A phenylalanine sits on one of the target's helices, beside a strand and among several arginines and lysines. This is the site a nanobody meets on a RelE/StbE family mRNA interferase toxin from Candidatus Methanofastidiosa.

Target sequence: MYQIDIPSSCKKDIKNADTESKKRLKKVITFLMDDPYNGKPLRYELKGIWSIRVGKYRLTYEIIDNIVRLRSFRLRKKVYDMKY

Starting nanobody: QVQLQESGGGLVQAGGSLRLSCAASGRTDDIAVMGWFRQAPGKEREFVAAITWSGKSTKYVDSVKGRFTISRDNSKNTVYLEMNSLKPEDTAVYYCGALVIDLKRFTLPSLYNYWGQGTQVTVSS

Backbone model:
């Protein structure tokens, strides 16, 4: 199983999330401990970073040996071109 | 929080066609993946097809490839399953499921957060 590392910046993101999203994230973390490669790998400048959509949120993380390091847990932004 | 309503099931002869619909309501902005599953009597619910909410990625079980097409209508929060060349072995209750996490393994029914009540599809010889 992989170990989860949650840096202080990501702990802050999690604290700011609503209760339902925190529950969904806990379930996702359990899944990542089993198989972190089920997320979507990012490309180009973000190569090595992984992403999972969690409802309205996006979780990003890295996989370092047997450690899954969470990076951010933030609301997905809408594309602003619709309001111009 | 998300409500799903299937429609379009029925009785059809082998070789026939049906179109299933799944309308999503409520907190539909939470949805990342929509899937169709089916359950024959005495069997476990099995994966049929899934589509990401963006509409860019689809997946099918091998037994329905080339016969079934999953699609999404962004304007109506509705997912469709076009079923052609139907066979008796396609007989089952078809369930629509919604997944709030975009894991690559959309085929696992245990990951889906919301389910419709199902619609019966019966294919006669």
């Amino acid at each position: 199983m992989y170990q989860i590392d949650i840096p202080s910046s990501c702990k802050k993101d999690i604290k700011n999330a609503d209760t339902e999203s925190k529950k969904r994230l806990k379930k996702v973390i359990t899944f990542l401990m089993d198989d972190p490669y089920n997320g979507k790998p990012l490309r180009y400048e973000l190569k090595g970073i992984w992403s999972i959509r969690v409802g309205k949120y996006r979780l990003t993380y890295e996989i370092i040996d047997n450690i899954v390091r969470l990076r951010s847990f933030r609301l997905r932004k809408k594309v602003y071109d619709m309001k111009y | 929080q998300v409500q799903l309503q299937e429609s379009g099931g029925g009785l059809v002869q082998a070789g026939g066609s049906l179109r299933l619909s799944c309308a999503a309501s409520g907190r539909t902005d939470d949805i990342a993946v929509m899937g169709w599953f089916r359950q024959a009597p005495g069997k476990e619910r099995e994966f049929v097809a899934a589509i990401t909410w963006s509409g860019k990625s689809t997946k099918y079980v091998d037994s329905v490839k080339g016969r079934f097409t999953i699609s999404r209508d962004n304007s109506k929060n509705t997912v469709y399953l076009e079923m052609n060349s139907l066979k008796p072995e396609d007989t089952a209750v078809y369930y629509c499921g919604a997944l709030v996490i975009d894991l690559k393994r959309f085929t696992l029914p245990s990951l889906y957060n919301y389910w419709g009540q199902g619609t019966q599809v019966t294919v006669s010889s």

Every structure here is a computed model, and every effect on binding is judged from those models rather than measured. Numbering runs sequentially along each chain, not by an antibody scheme. Substitutions are always in the nanobody, and each trial is compared with the parent sequence, the best design up to that point.

## Trial 1: W53Q

W53, in CDR2, only grazes target R53. Scoring of W53Q places its predicted binding level with the parent sequence, which stays. Q53 makes the same glancing contact, so the large ring probably contributes little.

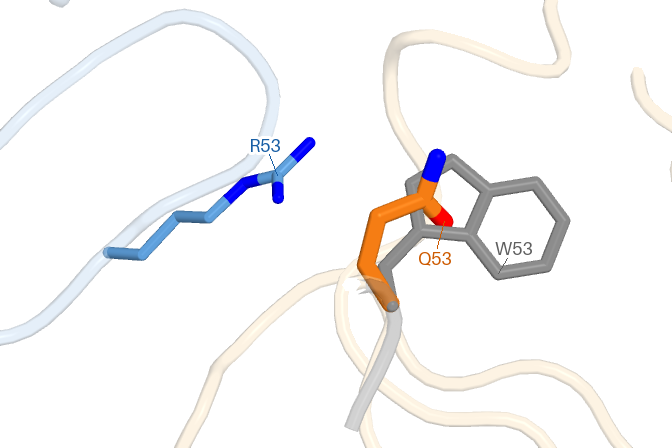
W53Q beside target R53, with the old side chain gray, the new one orange and target residues blue. In every panel, a dashed line is a polar contact in that particular model; a bond that most other predictions lack is treated as absent in the text.

## Trial 2: L103K

L103, in CDR3, packs against target F31 and N38. In the prediction, L103K seems to hurt binding, and it is dropped. The variant has no reliable pose. A charged amine is likely a poor replacement for hydrocarbon against the phenylalanine ring.

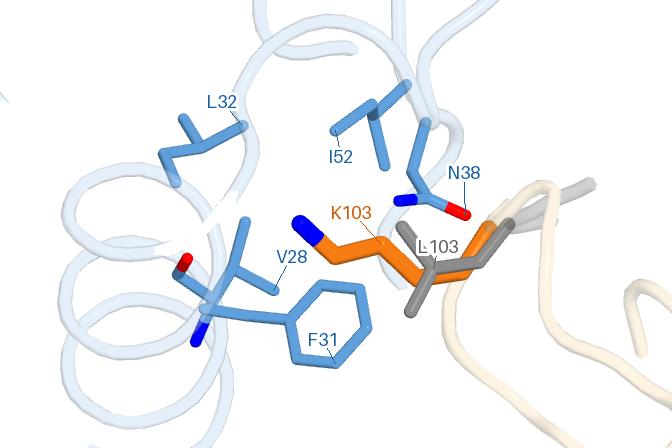
L103K with target V28, F31, L32, N38 and I52.

## Trial 3: V100K

V100, in CDR3, rests on target R24 and forms a backbone-to-backbone hydrogen bond with target G55. The computed call on V100K is worse, so the parent sequence stays. The model cannot place this variant with confidence. Putting a positive charge next to R24 is a plausible cause.

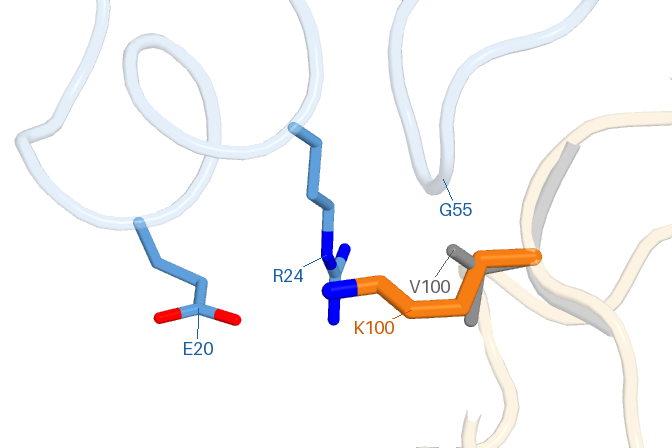
V100K with target E20, R24 and G55.

## Trial 4: N113D

N113, in CDR3, has no consistent contact with the target. Applied to the parent sequence, N113D favors predicted binding and is carried forward.

D113 forms salt bridges with target R24 and K27. In CDR1, D30 gives up its own bridge to R24, settles against target G55 and K56, and hydrogen-bonds through its backbone to target R53, while A32 leaves R53. The gain probably comes from a carboxylate answering the positive face of the helix with almost no change in side-chain size.

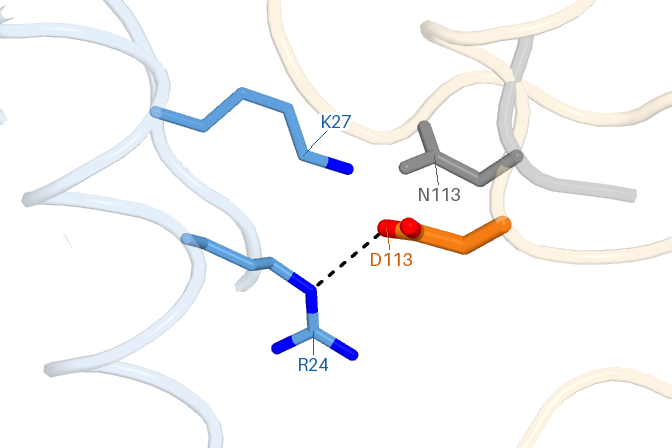
N113D with target R24 and K27.

## Trial 5: I101Q

I101, in CDR3, packs against target V28 on the helix and V54 on the strand. For I101Q, expected binding is far lower, and the substitution is discarded. No trustworthy pose emerges. The valines offer an amide no side-chain hydrogen bonds, which likely makes it costly to bury.

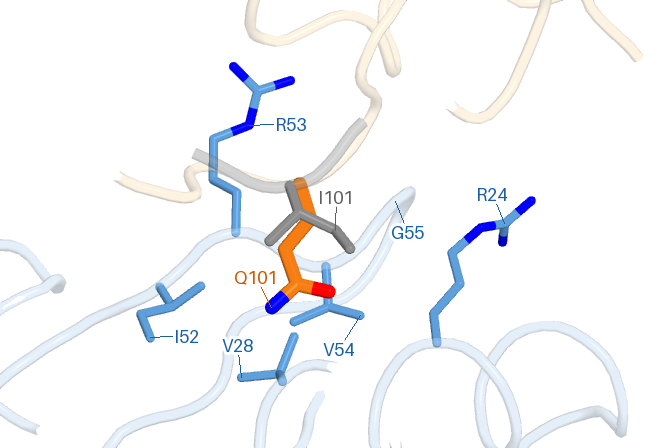
I101Q with target R24, V28, I52, R53, V54 and G55.

## Trial 6: D30R+D102I

D30 lies on target G55 and K56, bonds to R53 through its backbone, and now has a salt bridge with target R76. D102, in CDR3, bridges to target K40, packs on I52 and R53, and hydrogen-bonds to the R53 backbone through both its backbone and its side chain.

With D30R+D102I, predicted affinity is greatly diminished, and the parent sequence stays. The pose is unresolved. Removing acids and adding an arginine probably suits this basic surface badly, but the two effects cannot be separated.

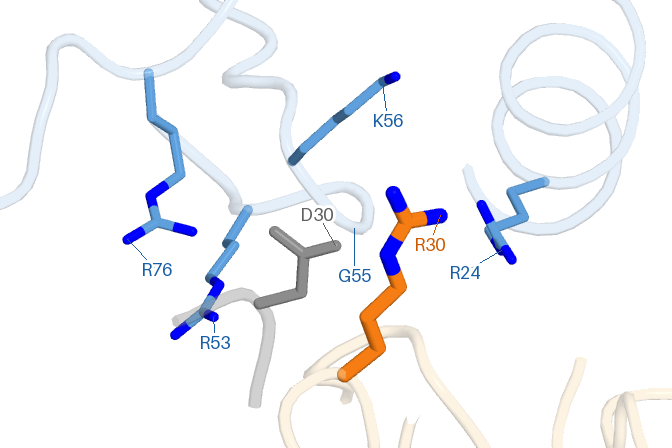
D30R with target R24, R53, G55, K56 and R76.

## Trial 7: D30N

D30, with its salt bridge to target R76, now changes alone. Scoring puts the predicted binding of D30N about even with the parent sequence, and D30 is kept. N30 preserves the contacts with target R53, G55 and K56 and reaches R76 with a hydrogen bond, while D113 loses its bridge to target K27. A negative charge appears dispensable at position 30.

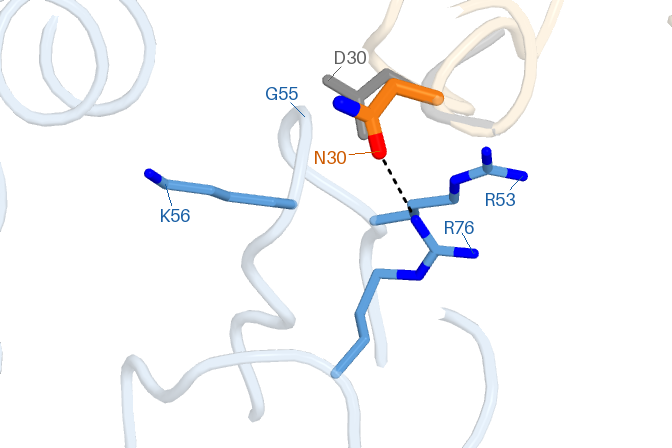
D30N with target R53, G55, K56 and R76.

## Trial 8: L111R

L111, in CDR3, lies against target F31. L111R seems to hurt modelled binding badly and is set aside. There is no dependable pose to inspect. Arginine may both spoil a nonpolar contact and repel nearby target K27.

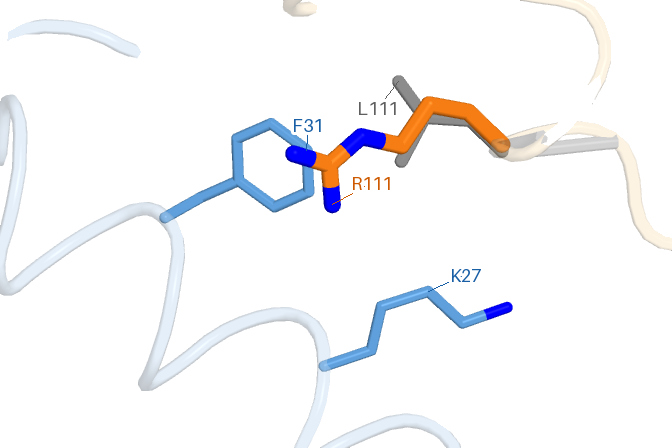
L111R with target K27 and F31.

## Trial 9: R105E

R105, in CDR3, had a salt bridge with target D35 at the start, but in the parent sequence it only hydrogen-bonds to target N38 through its backbone. The computed call on R105E is better, and it joins N113D.

E105 keeps the backbone bond and packs on target F31. In CDR1, D29 gains a salt bridge with target K78, and I31 loses its backbone bond to target R53. The added packing may help, as may a more negative loop facing a largely basic site, although E105 forms no salt bridge itself.

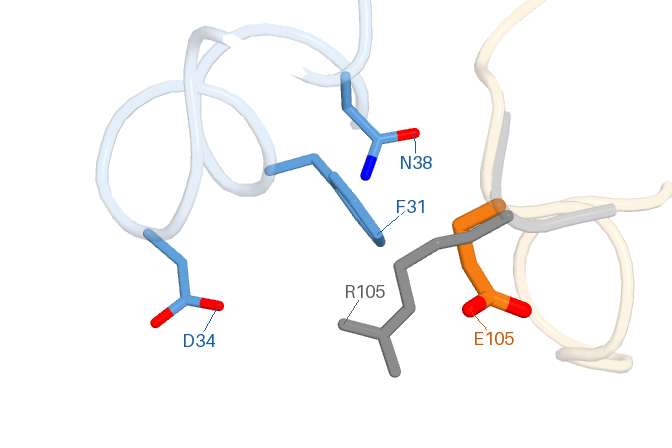
R105E with target F31, D34 and N38.

## Trial 10: D30Y

D30 still packs on target G55 and K56 and pairs with R76. D30Y is predicted to be binding-neutral, so the parent sequence stands. Y30 keeps the packing, but the R76 bridge goes, as does the one from D29 to target K78. Neither bridge seems essential, and position 30 evidently has room for a ring.

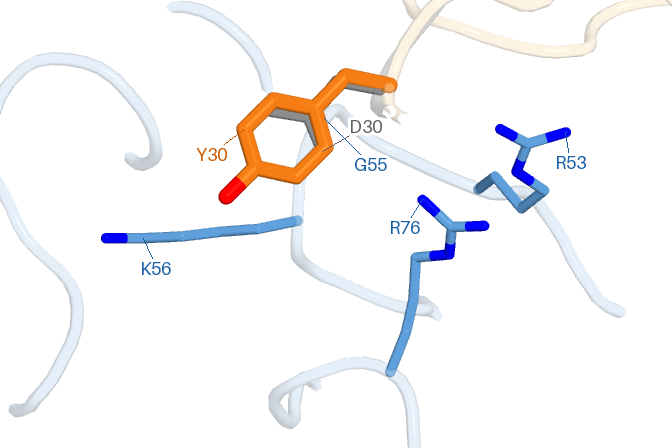
D30Y with target R53, G55, K56 and R76.

## Trial 11: K104T

K104, in CDR3, packs on target N38 and bonds to it through its backbone, while its side chain hydrogen-bonds to the backbone of target Y37. For K104T, predicted binding is lower, and K104 stays. T104 still packs and hydrogen-bonds with N38 but loses Y37. Threonine is probably too short to reach the target backbone as lysine does.

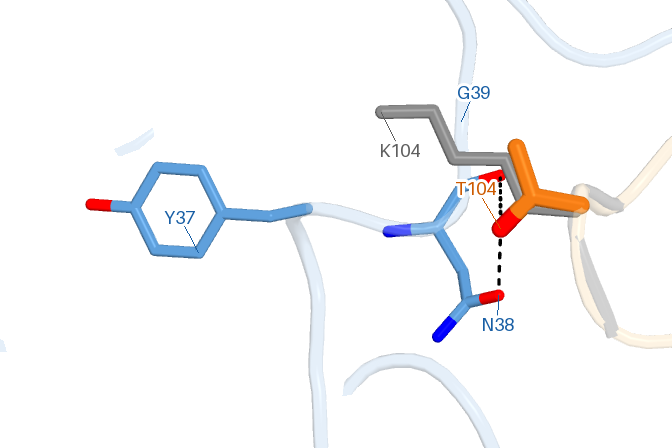
K104T with target Y37, N38 and G39.

## Trial 12: L103H

L103 now touches target I52 as well as F31 and N38. With L103H, computed affinity falls far below the parent sequence, and the variant is dropped. Its placement is uncertain. A flat, polar ring likely fits this mostly nonpolar niche poorly.

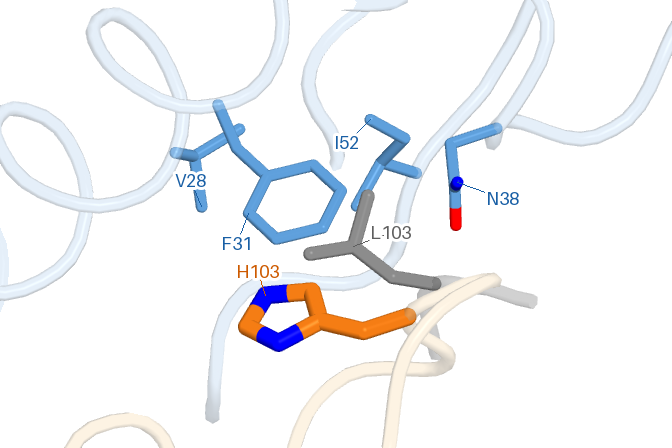
L103H with target V28, F31, N38 and I52.

## Trial 13: D102N

D102 packs on target I52 and R53 and hydrogen-bonds to the R53 backbone. Scoring places the predicted binding of D102N below the parent sequence, so D102 remains.

N102 makes the same contacts. Elsewhere, I31 regains its backbone bond to target R53 and D29 loses target K78. These contacts do not readily explain the drop. The charge itself may matter near target R53 and K40.

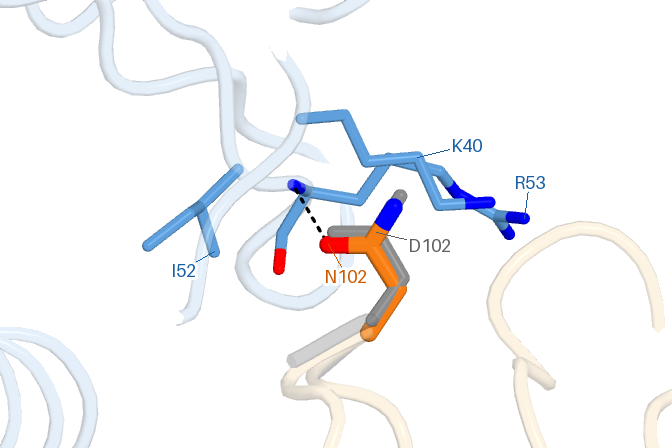
D102N with target K40, I52 and R53.

## Trial 14: L103N

L103 sits among target F31, N38 and I52. L103N seems to hurt predicted binding severely and is not kept. Again no convincing pose forms. Asparagine is close to leucine in shape, so its failure alongside lysine and histidine suggests that the position needs nonpolar character.

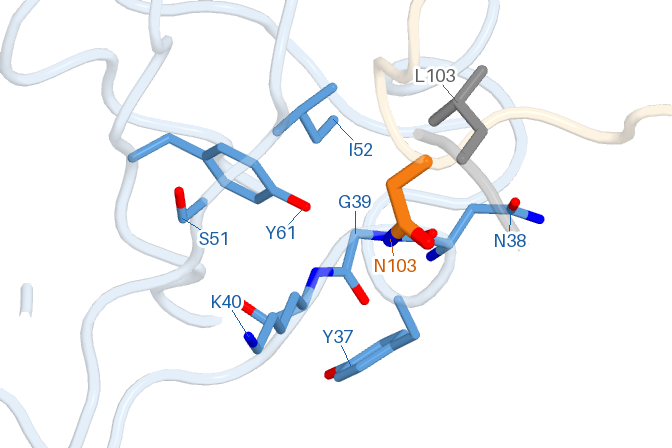
L103N with target Y37, N38, G39, K40, S51, I52 and Y61.

## Trial 15: V100G+K104R

V100 packs on target R24 and G55, and K104 engages target Y37 and N38. The computed call on V100G+K104R is far worse, leaving the parent sequence in place.

G100 keeps the backbone bond to G55 but has no side chain to pack. R104 holds N38 and loses Y37. CDR1 gains contacts with target R53 but loses its bridges to R76 and K78, and S110 loses a backbone bond to target K27. Lost packing and a looser loop are plausible causes, though either substitution could be responsible.

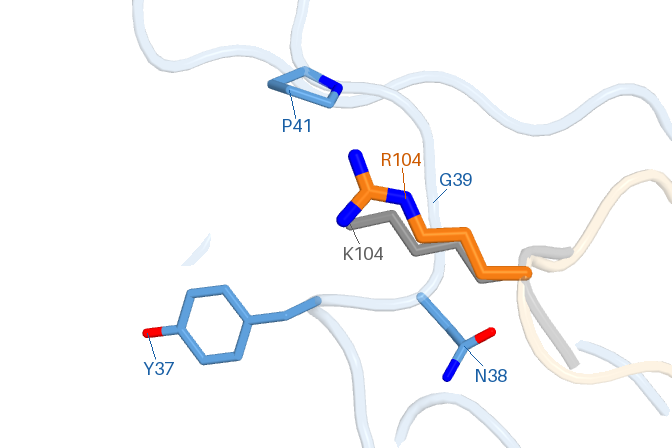
K104R with target Y37, N38, G39 and P41.

## Trial 16: L99R+V100L

L99, in CDR3, makes no steady target contact, while V100 lies on target R24 and G55. Applied together, L99R+V100L favor predicted binding, and both are carried forward.

R99 also stays clear of the target, and L100 keeps the contacts of valine. The K104 side chain moves from the backbone of target Y37 to that of G39, and L111 packs on target K27. The bridges from D29 to K78 and from D113 to K27 disappear. Leucine may fill the space better, or R99 may influence the loop indirectly; neither can take the credit alone.

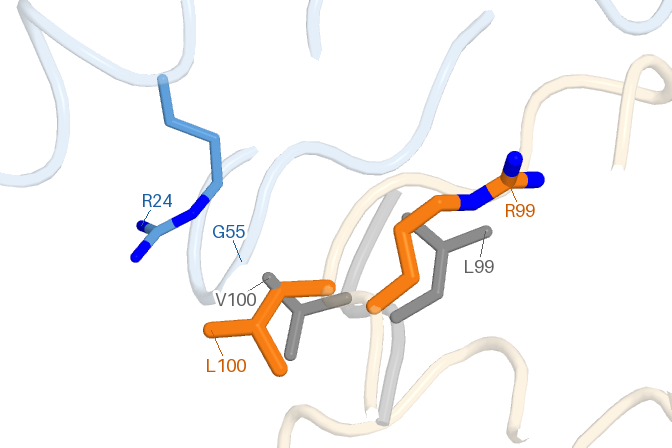
L99R+V100L with target R24 and G55.

## Trial 17: L100I

L100 packs on target R24 and G55 and bonds to the G55 backbone. For L100I, expected binding is much lower, and leucine is retained.

I100 makes the same contacts, but its neighbors change. I101 leaves target R24, D30 loses target K56 and R76, and nanobody R27 comes close to the like-charged K56. Y114 gains a hydrogen bond to R24. Branching next to the backbone, which the smaller valine gets away with, may shift the loops when combined with greater bulk.

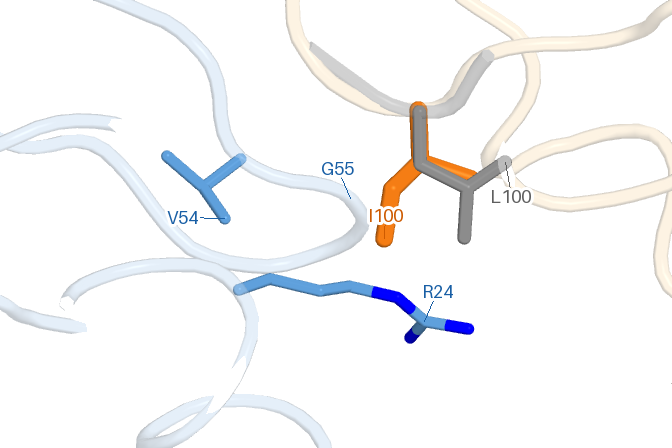
L100I with target R24, V54 and G55.

## Trial 18: I101Y+Y114N

I101 packs on target R24 and V28, and Y114, at the end of CDR3, just brushes R24. With I101Y+Y114N, predicted affinity is sharply diminished, and neither substitution is kept.

Y101 packs on target V28 and V54, and N114 has no stable contact. L111 moves from target K27 to F31, which L108 leaves. D113 regains its K27 bridge but stops packing on R24. A bulky tyrosine may push the loop out of position, though a contribution from Y114N cannot be excluded.

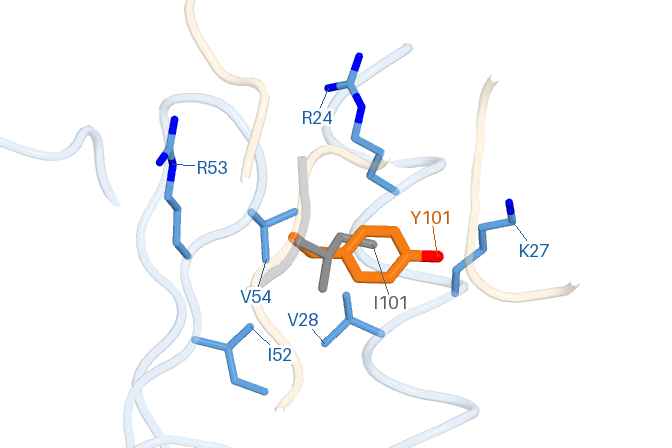
I101Y with target R24, K27, V28, I52, R53 and V54.

## What the predictions favor

The best design overall comes from trial 16 and carries L99R+V100L+R105E+N113D. Its predicted binding is far better than that of the start, and its interface is modelled with confidence.

Final nanobody: QVQLQESGGGLVQAGGSLRLSCAASGRTDDIAVMGWFRQAPGKEREFVAAITWSGKSTKYVDSVKGRFTISRDNSKNTVYLEMNSLKPEDTAVYYCGARLIDLKEFTLPSLYDYWGQGTQVTVSS

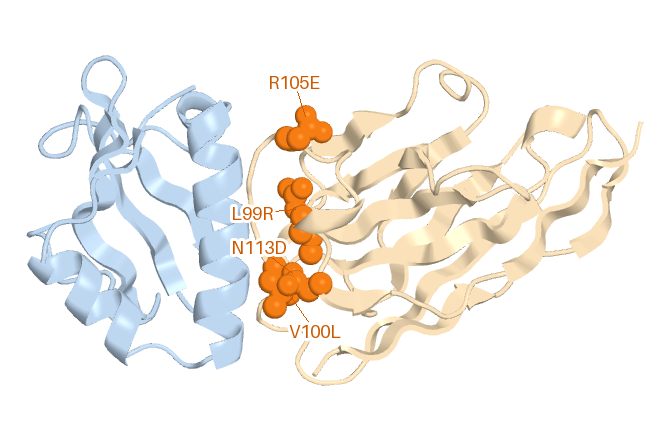
The final complex, with the target pale blue, the nanobody pale orange and the side chains that differ from the start as orange spheres.

CDR3 carries the interface. The predictions favor aliphatic side chains along the target helix and the adjoining strand: L100 on R24 and G55, I101 on R24 and V28, L103 among F31, N38 and I52, and L111 on K27, with L108 also covering F31. Backbone hydrogen bonds from nanobody positions 100, 102 and 104 tie the loop to target G55, R53 and N38.

Around this core, the models prefer acids, with D102 by target R53, E105 by F31 and N38, and D113 paired with R24. Lysine suits position 104, where it reaches the backbone of the target loop. CDR1 adds backbone bonds to target R53, and nanobody positions 30 and 53 tolerate the single substitutions tried.

The predictions disfavor polar or charged side chains at 101 and 103, positive charge at 100 and 111, isoleucine in place of L100, threonine at 104, and loss of the charge at 102.